# Side-chain choices at a nanobody interface with an HPt domain

The target was an HPt (histidine phosphotransfer) domain-containing protein from Flavobacteriaceae, and the binder was a 119-residue nanobody.

Target sequence: MKMINIFNFSSVKKDERLKKADISKLKEDCLADKEYMNEIVALLNENIEEFYETTAISIKAKERFSISRAAHKVRNGLEMVKANSLLDYLDMIQKECQHLNTYDNISNLISGFKNEYIAVLNEIRKQINELDA

Starting nanobody: QGQLVESGGGLVQPGGSLRLSCADAGSLFSLSLQAWYRQAPGKERELVARINTAGTTYYADFVKGRFTISRDNAKSTLYLQMNSLKPEDTAMYYCARAVVISGAPRAYWGQGTRVTVSA

This is the structural model for those sequences.
């Protein structure tokens, strides 16, 4: 019977830390072709840039439905790479659009999304680069 | 949506040859990434060969020049010519394609065709 040292926090916490992305589904859906995977990530990035542009315009125009639709449009690409932190931001943005009094909270959420996206994109590219072949 | 149907498997002696075919009725065949995978009993599915939309091919190291992937866009058919077959090539062989639908890649798999190389 193995004894487990429950007080070894540093090792256990590092092993349990969630990754910012997981390319396992992307890899399966792209038949493990790195060039094809990189093309799909480039398409995802284009969609995220469009999301930034659309929401900026929609905030100025005070069109909350357009913000919610833009958030919905990028969801599938982020699900593909299991970017749970970004999906949480999208949930908060869409919820804010439902009960909106001001647009400042949405602007703050989008700013948080932008910062987190940099880290997520770096993680995706790292995982693709680490693939064999 | 096209259905992938493999054929051409069977029982063959070591050193023999088989040609696998994969018929794909999908309208996006020429815009697809296609591959052959195999799965031996008790093992994970592994890539055998891949051909991208530009026609560039890739082969797993164990192929060692024995197999050739090709396709005929007019017939919407993917092929795997298998020569110098060995007992370790015994597996279920699957064709697969990947295509972008609604901004996301989708992979489609056939039911498989069995290849048995008996000593």
């Amino acid at each position: 019977m193995k004894m487990i040292n429950i007080f070894n926090f540093s090792s256990v916490k590092k092993d349990e830390r969630l990754k910012k992305a997981d390319i396992s589904k992307l890899k399966e859906d792209c038949l493990a072709d790195k060039e094809y995977m990189n093309e799909i990530v480039a398409l995802l990035n284009e969609n995220i840039e469009e999301f930034y542009e659309t929401t900026a315009i929609s905030i100025k125009a005070k069109e909350r439905f357009s913000i919610s639709r833009a958030a919905h449009k990028v969801r599938n690409g982020l699900e593909m790479v299991k970017a749970n932190s970004l999906l949480d931001y999208l949930d908060m943005i869409q919820k804010e659009c439902q009960h909106l009094n001001t647009y400042d909270n949405i602007s703050n959420l989008i700013s948080g999304f932008k910062n987190e996206y940099i880290a997520v994109l770096n993680e995706i590219r790292k995982q693709i680069n680490e693939l064999d072949a | 949506q096209g259905q992938l149907v493999e054929s051409g498997g069977g029982l063959v002696q070591p050193g023999g040859s088989l040609r696998l075919s994969c018929a794909d009725a999908g309208s996006l065949f020429s815009l697809s990434l296609q591959a052959w995978y195999r799965q031996a009993p008790g093992k994970e599915r592994e890539l055998v060969a891949r051909i991208n939309t530009a026609g560039t091919t890739y082969y797993a190291d164990f192929v060692k020049g024995r197999f050739t992937i090709s396709r005929d866009n007019a017939k919407s058919t993917l092929y795997l010519q298998m020569n110098s077959l060995k007992p370790e090539d015994t597996a279920m062989y699957y064709c697969a394609r990947a295509v972008v639908i609604s901004g996301a890649p989708r992979a489609y798999w056939g039911q498989g065709t069995r290849v048995t190389v008996s000593a």

The site comprised helical target residues, including Asp29, Cys30, Tyr36, Ile40, Leu43, Asn76 and Met80, together with the Leu31–Asp33 loop and the terminal Ala133. Numbering is sequential along each chain and follows no antibody scheme. All structures and binding effects described here were computed, and none was measured.

## CDR3 and the helical surface

With A104L, in the binder's CDR3 loop, predicted binding to the target got better. The starting nanobody could not be placed reliably, whereas this variant rested Leu104 against target Asn76 and Met80. The larger nonpolar side chain probably supplied packing that alanine could not. The variant became the running best.

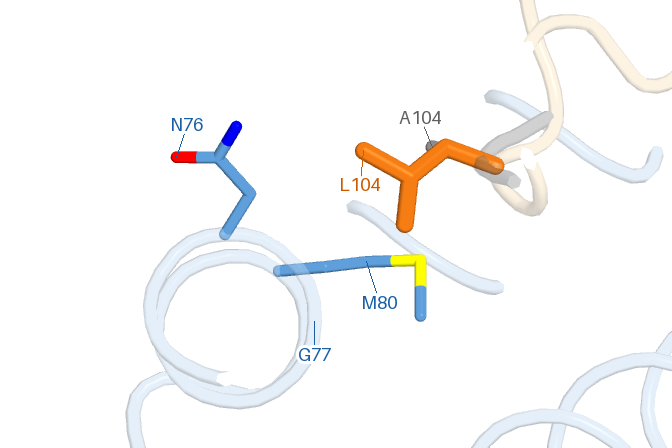
The A104L substitution beside target Asn76, Gly77 and Met80, with the old side chain gray, the new one orange and target residues blue. In every panel, a dashed line is a polar contact in that particular model; the description keeps to bonds found in a majority of the models.

The variant combining L31H in CDR1 with G103N in CDR3 was predicted to enhance affinity. Binder position 31 made no consistent target contact before or after. Asn103 packed against target Leu43, where glycine had lacked a stable partner, although binder Leu104 lost its contact with target Asn76. Neither substitution could be credited alone, and both were carried forward.

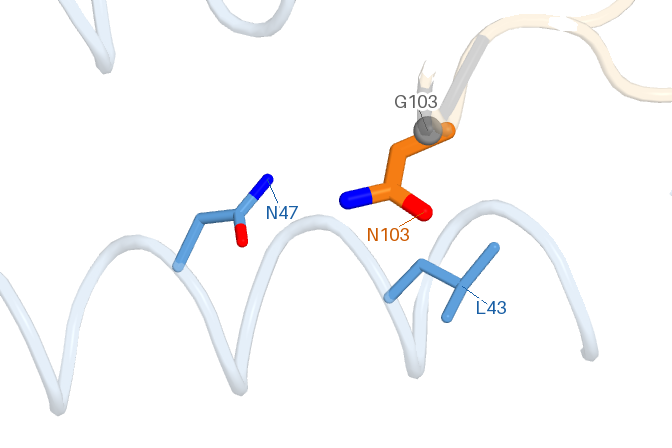
The G103N substitution with target Leu43 and Asn47.

## CDR2 and the target loop

The R50L variant, in CDR2, was expected to leave the binder about as able to bind the target. Arg50 had formed a salt bridge with target Asp33, hydrogen-bonded to the backbone of target Leu31, and packed against both. Leucine kept only the Asp33 packing. Gains elsewhere may have compensated: binder Tyr58 hydrogen-bonded to target Glu35, and binder Leu104 regained target Asn76. The running best kept arginine.

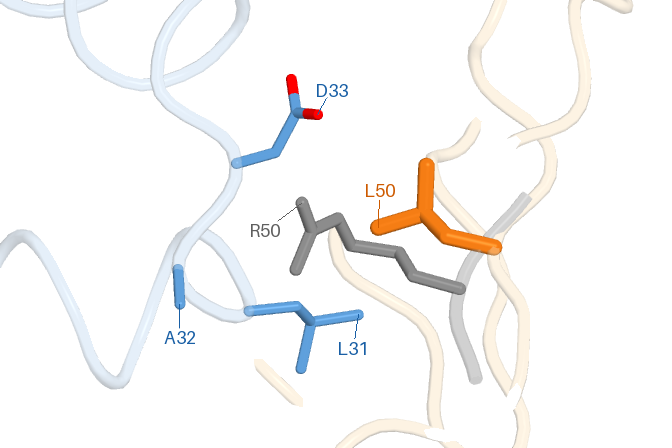
The R50L substitution with target Leu31, Ala32 and Asp33.

## CDR3 positions 105 and 103

The predicted outcome of P105F for engagement of the target was a large loss. Binder Pro105 had nestled among target Asp29, Cys30, Ile40 and Met80, but the variant yielded no reliable complex. An aromatic ring may have been too bulky for this space, and the substitution was dropped.

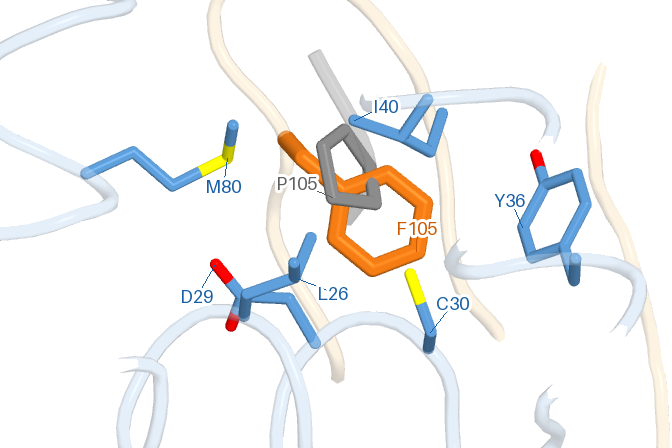
The P105F substitution with target Asp29, Cys30, Tyr36, Ile40 and Met80.

P105K meant a probable severe impairment of binding. The variant had no dependable placement and was set aside. Lysine would have brought a flexible, charged chain to the nonpolar surface of target Ile40 and Met80, where proline had packed.

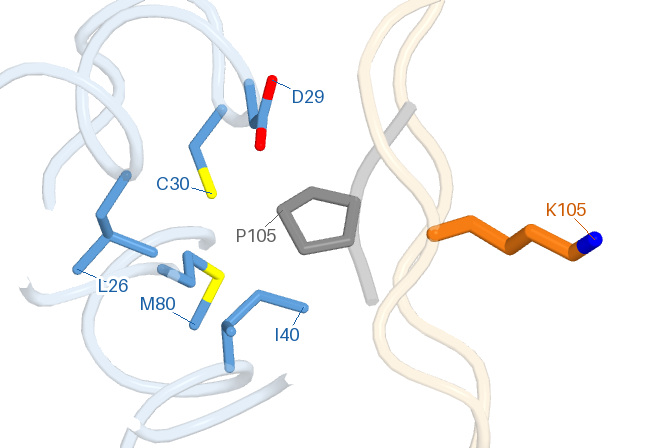
The P105K substitution with target Leu26, Asp29, Cys30, Ile40 and Met80.

Under the P105V variant, interaction with the target was predicted to be strongly disfavoured. Valine is nonpolar and close to proline in size, yet no convincing complex emerged, so bulk and charge alone could not explain this position. Proline's ring restricts the backbone and may have held CDR3 in a shape that fitted the site. Proline was retained.

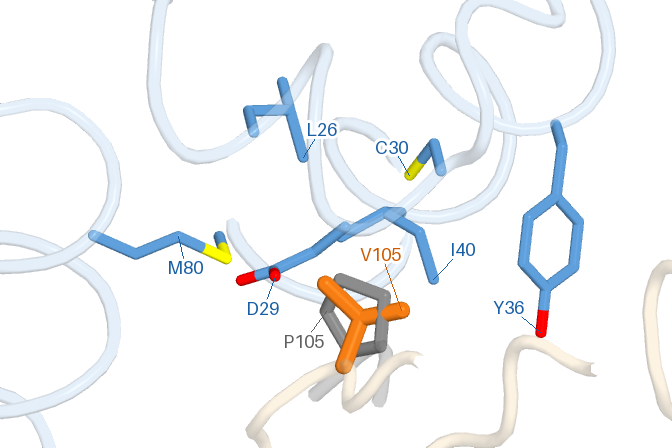
The P105V substitution with target Asp29, Cys30, Tyr36, Ile40 and Met80.

When it came to N103L, modelled binding got worse. Binder Asn103 had lain against target Leu43, whereas leucine only grazed target Asn47. A nonpolar neighbour thus did not guarantee that a more hydrophobic side chain would pack against it. The running best kept asparagine.

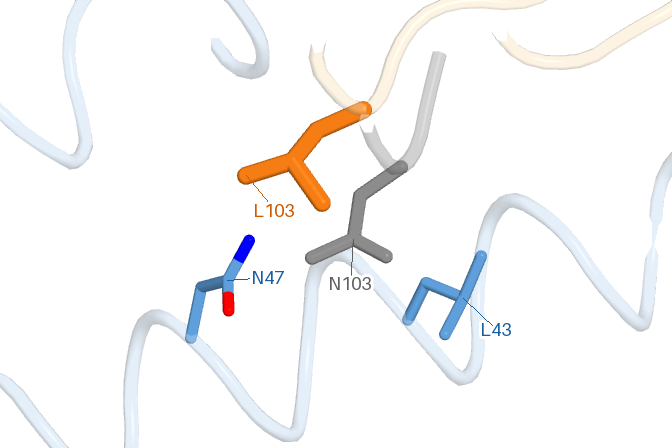
The N103L substitution with target Leu43 and Asn47.

## Around target Leu31 and Asp29

A98E, in CDR3, was computed to be a strongly affinity-reducing change. Binder Ala98 had touched target Leu31, and with glutamate the nanobody could no longer be positioned with confidence. The longer, negatively charged side chain may have crowded the loop or been repelled by target Asp29. It was not kept.

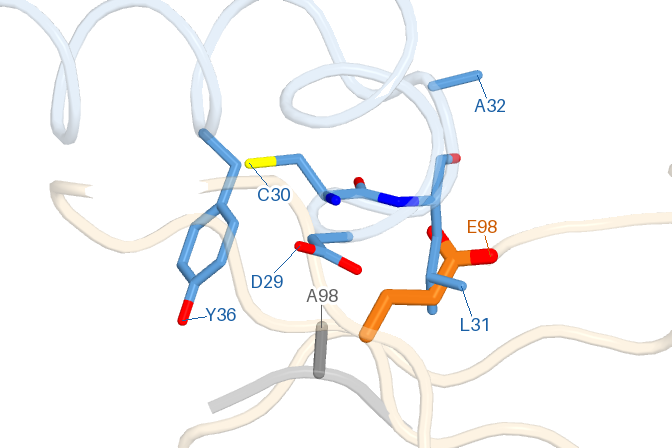
The A98E variant laid onto the earlier design's pose, with target Asp29, Cys30, Leu31, Ala32 and Tyr36.

The variant pairing L33M in CDR1 with A107K in CDR3 was predicted to leave the binder far less able to bind. Binder Leu33 had contacted target Leu31, Asp33 and Tyr36, while binder Ala107 lay against target Asp29. The variant gave no trustworthy arrangement, despite the possible attraction between lysine and aspartate. Either longer side chain could have disturbed the fit, and neither was carried forward.

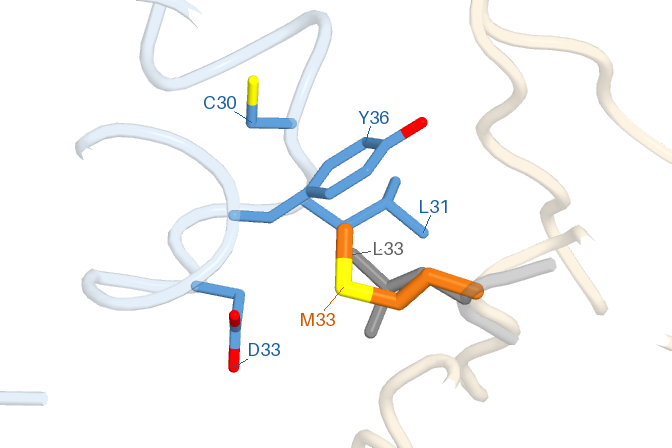
The L33M substitution with target Cys30, Leu31, Asp33 and Tyr36.

The computed outcome of A98S for target engagement was an improvement. Binder Ser98 preserved alanine's contact with target Leu31 and added a hydrogen bond to the backbone of target Asp29. It also met target Tyr36, through packing and a hydrogen bond from its own backbone. Elsewhere, binder Asn103 hydrogen-bonded to target Asn47, and binder Leu104 recovered target Asn76. Unlike glutamate, serine apparently offered a polar group small enough to fit, without adding charge. This variant became the running best.

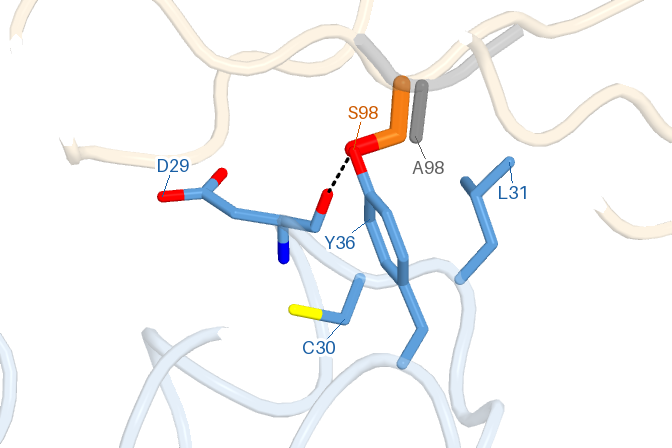
The A98S substitution with target Asp29, Cys30, Leu31 and Tyr36.

## Along target Ile40 and Met80

V100Q, in CDR3, brought a probable improvement in modelled binding. Valine had only brushed target Tyr36, Ile40 and Leu43, whereas glutamine packed against Ile40, perhaps because its methylene groups reached farther. Binder Ala35 gained contact with target Leu31, and the backbone of binder Ala107 hydrogen-bonded to target Asp29. In exchange, binder Asn52 lost a hydrogen bond to target Glu35, and binder Ser98 lost its interactions with target Tyr36. The benefit may therefore have reflected a wider resettling of the interface. V100Q joined the running best.

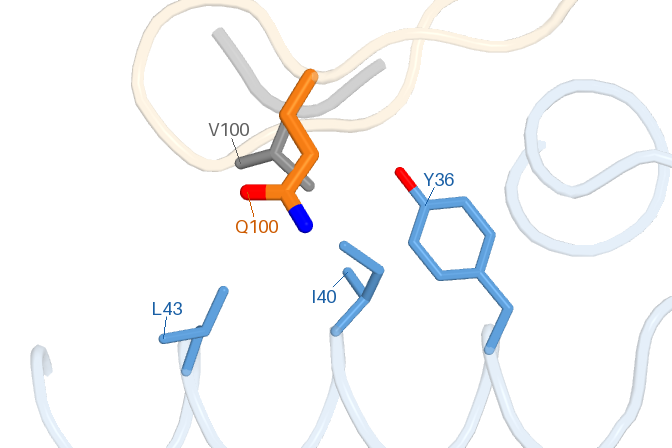
The V100Q substitution with target Tyr36, Ile40 and Leu43.

Under L104D, interaction with the target was expected to be heavily disfavoured. Binder Leu104 had covered target Asn76 and Met80, but the variant found no well-defined position. Aspartate is shorter and costly to strip of water, which likely made it a poor partner for methionine. Leucine stayed.

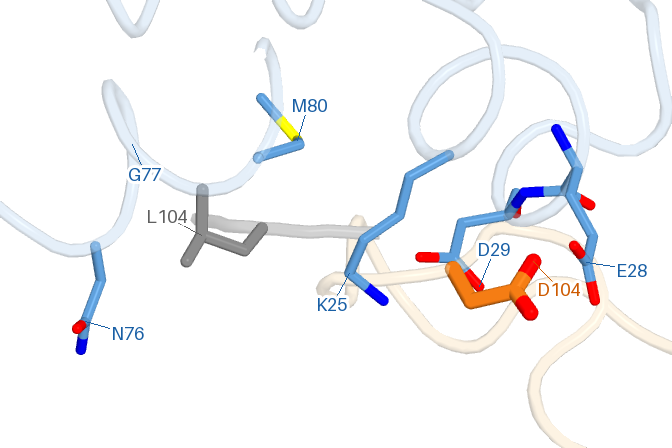
The L104D variant laid onto the earlier design's pose, with target Glu28, Asp29, Asn76 and Met80.

For the modelled complex, L104I was a roughly affinity-neutral change. Isoleucine contacted target Asn76 and Met80 as leucine had. Together with the alanine and aspartate results, this suggested that nonpolar bulk mattered more than exact branching. The running best was unchanged.

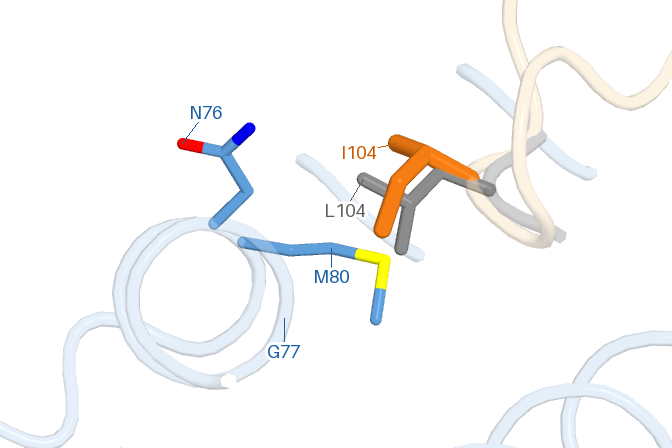
The L104I substitution with target Asn76, Gly77 and Met80.

The P105R variant was predicted to leave the nanobody much less able to bind. Proline's packing against target Asp29, Cys30, Ile40 and Met80 gave way to an uncertain complex. Arginine could in principle have paired with Asp29, but like the other replacements it lacked proline's backbone constraint, a plausible common cause. It was discarded.

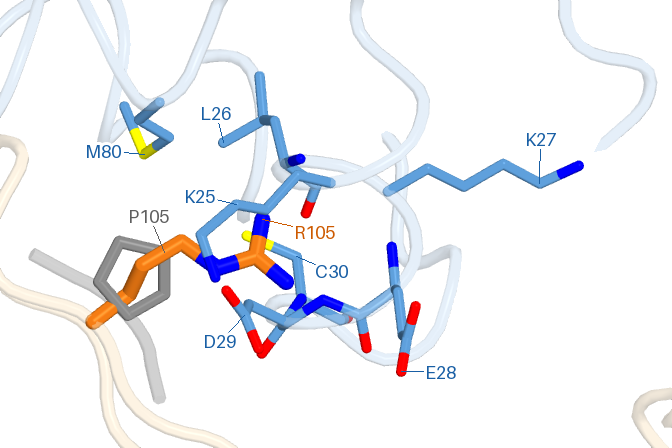
The P105R variant laid onto the earlier design's pose, with target Leu26, Glu28, Asp29, Cys30 and Met80.

## CDR2 beside target Asp33

The expected outcome of R50I for target engagement was a loss. Isoleucine still touched target Asp33 but gave up arginine's salt bridge, its hydrogen bonds to the backbone of target Leu31 and Ala32, and its packing against Leu31. Binder Ala35 also lost contact with that leucine. Unlike R50L, this variant gained nothing elsewhere, although the two were made in different backgrounds, so side-chain shape need not have caused the difference. Arginine was retained.

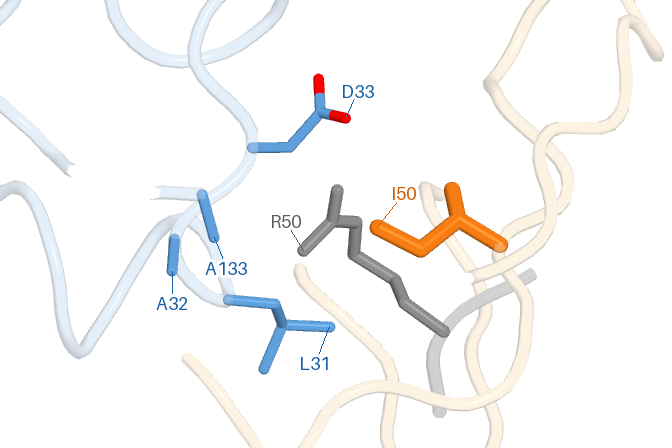
The R50I substitution with target Leu31, Ala32, Asp33 and Ala133.

## The interface as a whole

The best design overall carried L31H, A98S, V100Q, G103N and A104L. Its predicted binding was far better than that of the start, and its interface was modelled with moderate confidence.

Final nanobody: QGQLVESGGGLVQPGGSLRLSCADAGSLFSHSLQAWYRQAPGKERELVARINTAGTTYYADFVKGRFTISRDNAKSTLYLQMNSLKPEDTAMYYCARSVQISNLPRAYWGQGTRVTVSA

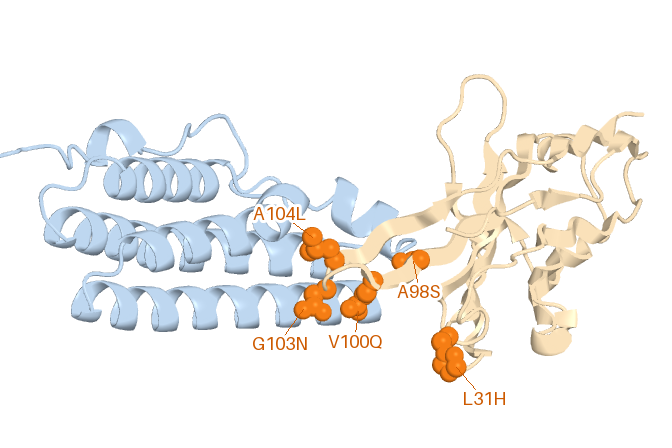
The final complex, with the target pale blue, the binder pale orange and side chains that differ from the start as orange spheres.

The predictions favoured a binder that surrounded target Leu31, here with its own Leu33, Ala35, Ala96 and Ser98 and the framework residues Tyr37 and Trp109. Polar contacts flanked this cluster: binder Ser98 and Ala107 hydrogen-bonded to target Asp29, and binder Arg50 paired with target Asp33, although leucine was tolerated at position 50 in an earlier background.

Against the helices, the predictions favoured proline at binder position 105, leucine or isoleucine at 104, and glutamine over valine at 100. Asparagine was preferred to leucine at 103, though it was not among the final contacts. They argued against replacing Pro105, placing acidic side chains at 98 or 104, using isoleucine at 50, or combining L33M with A107K.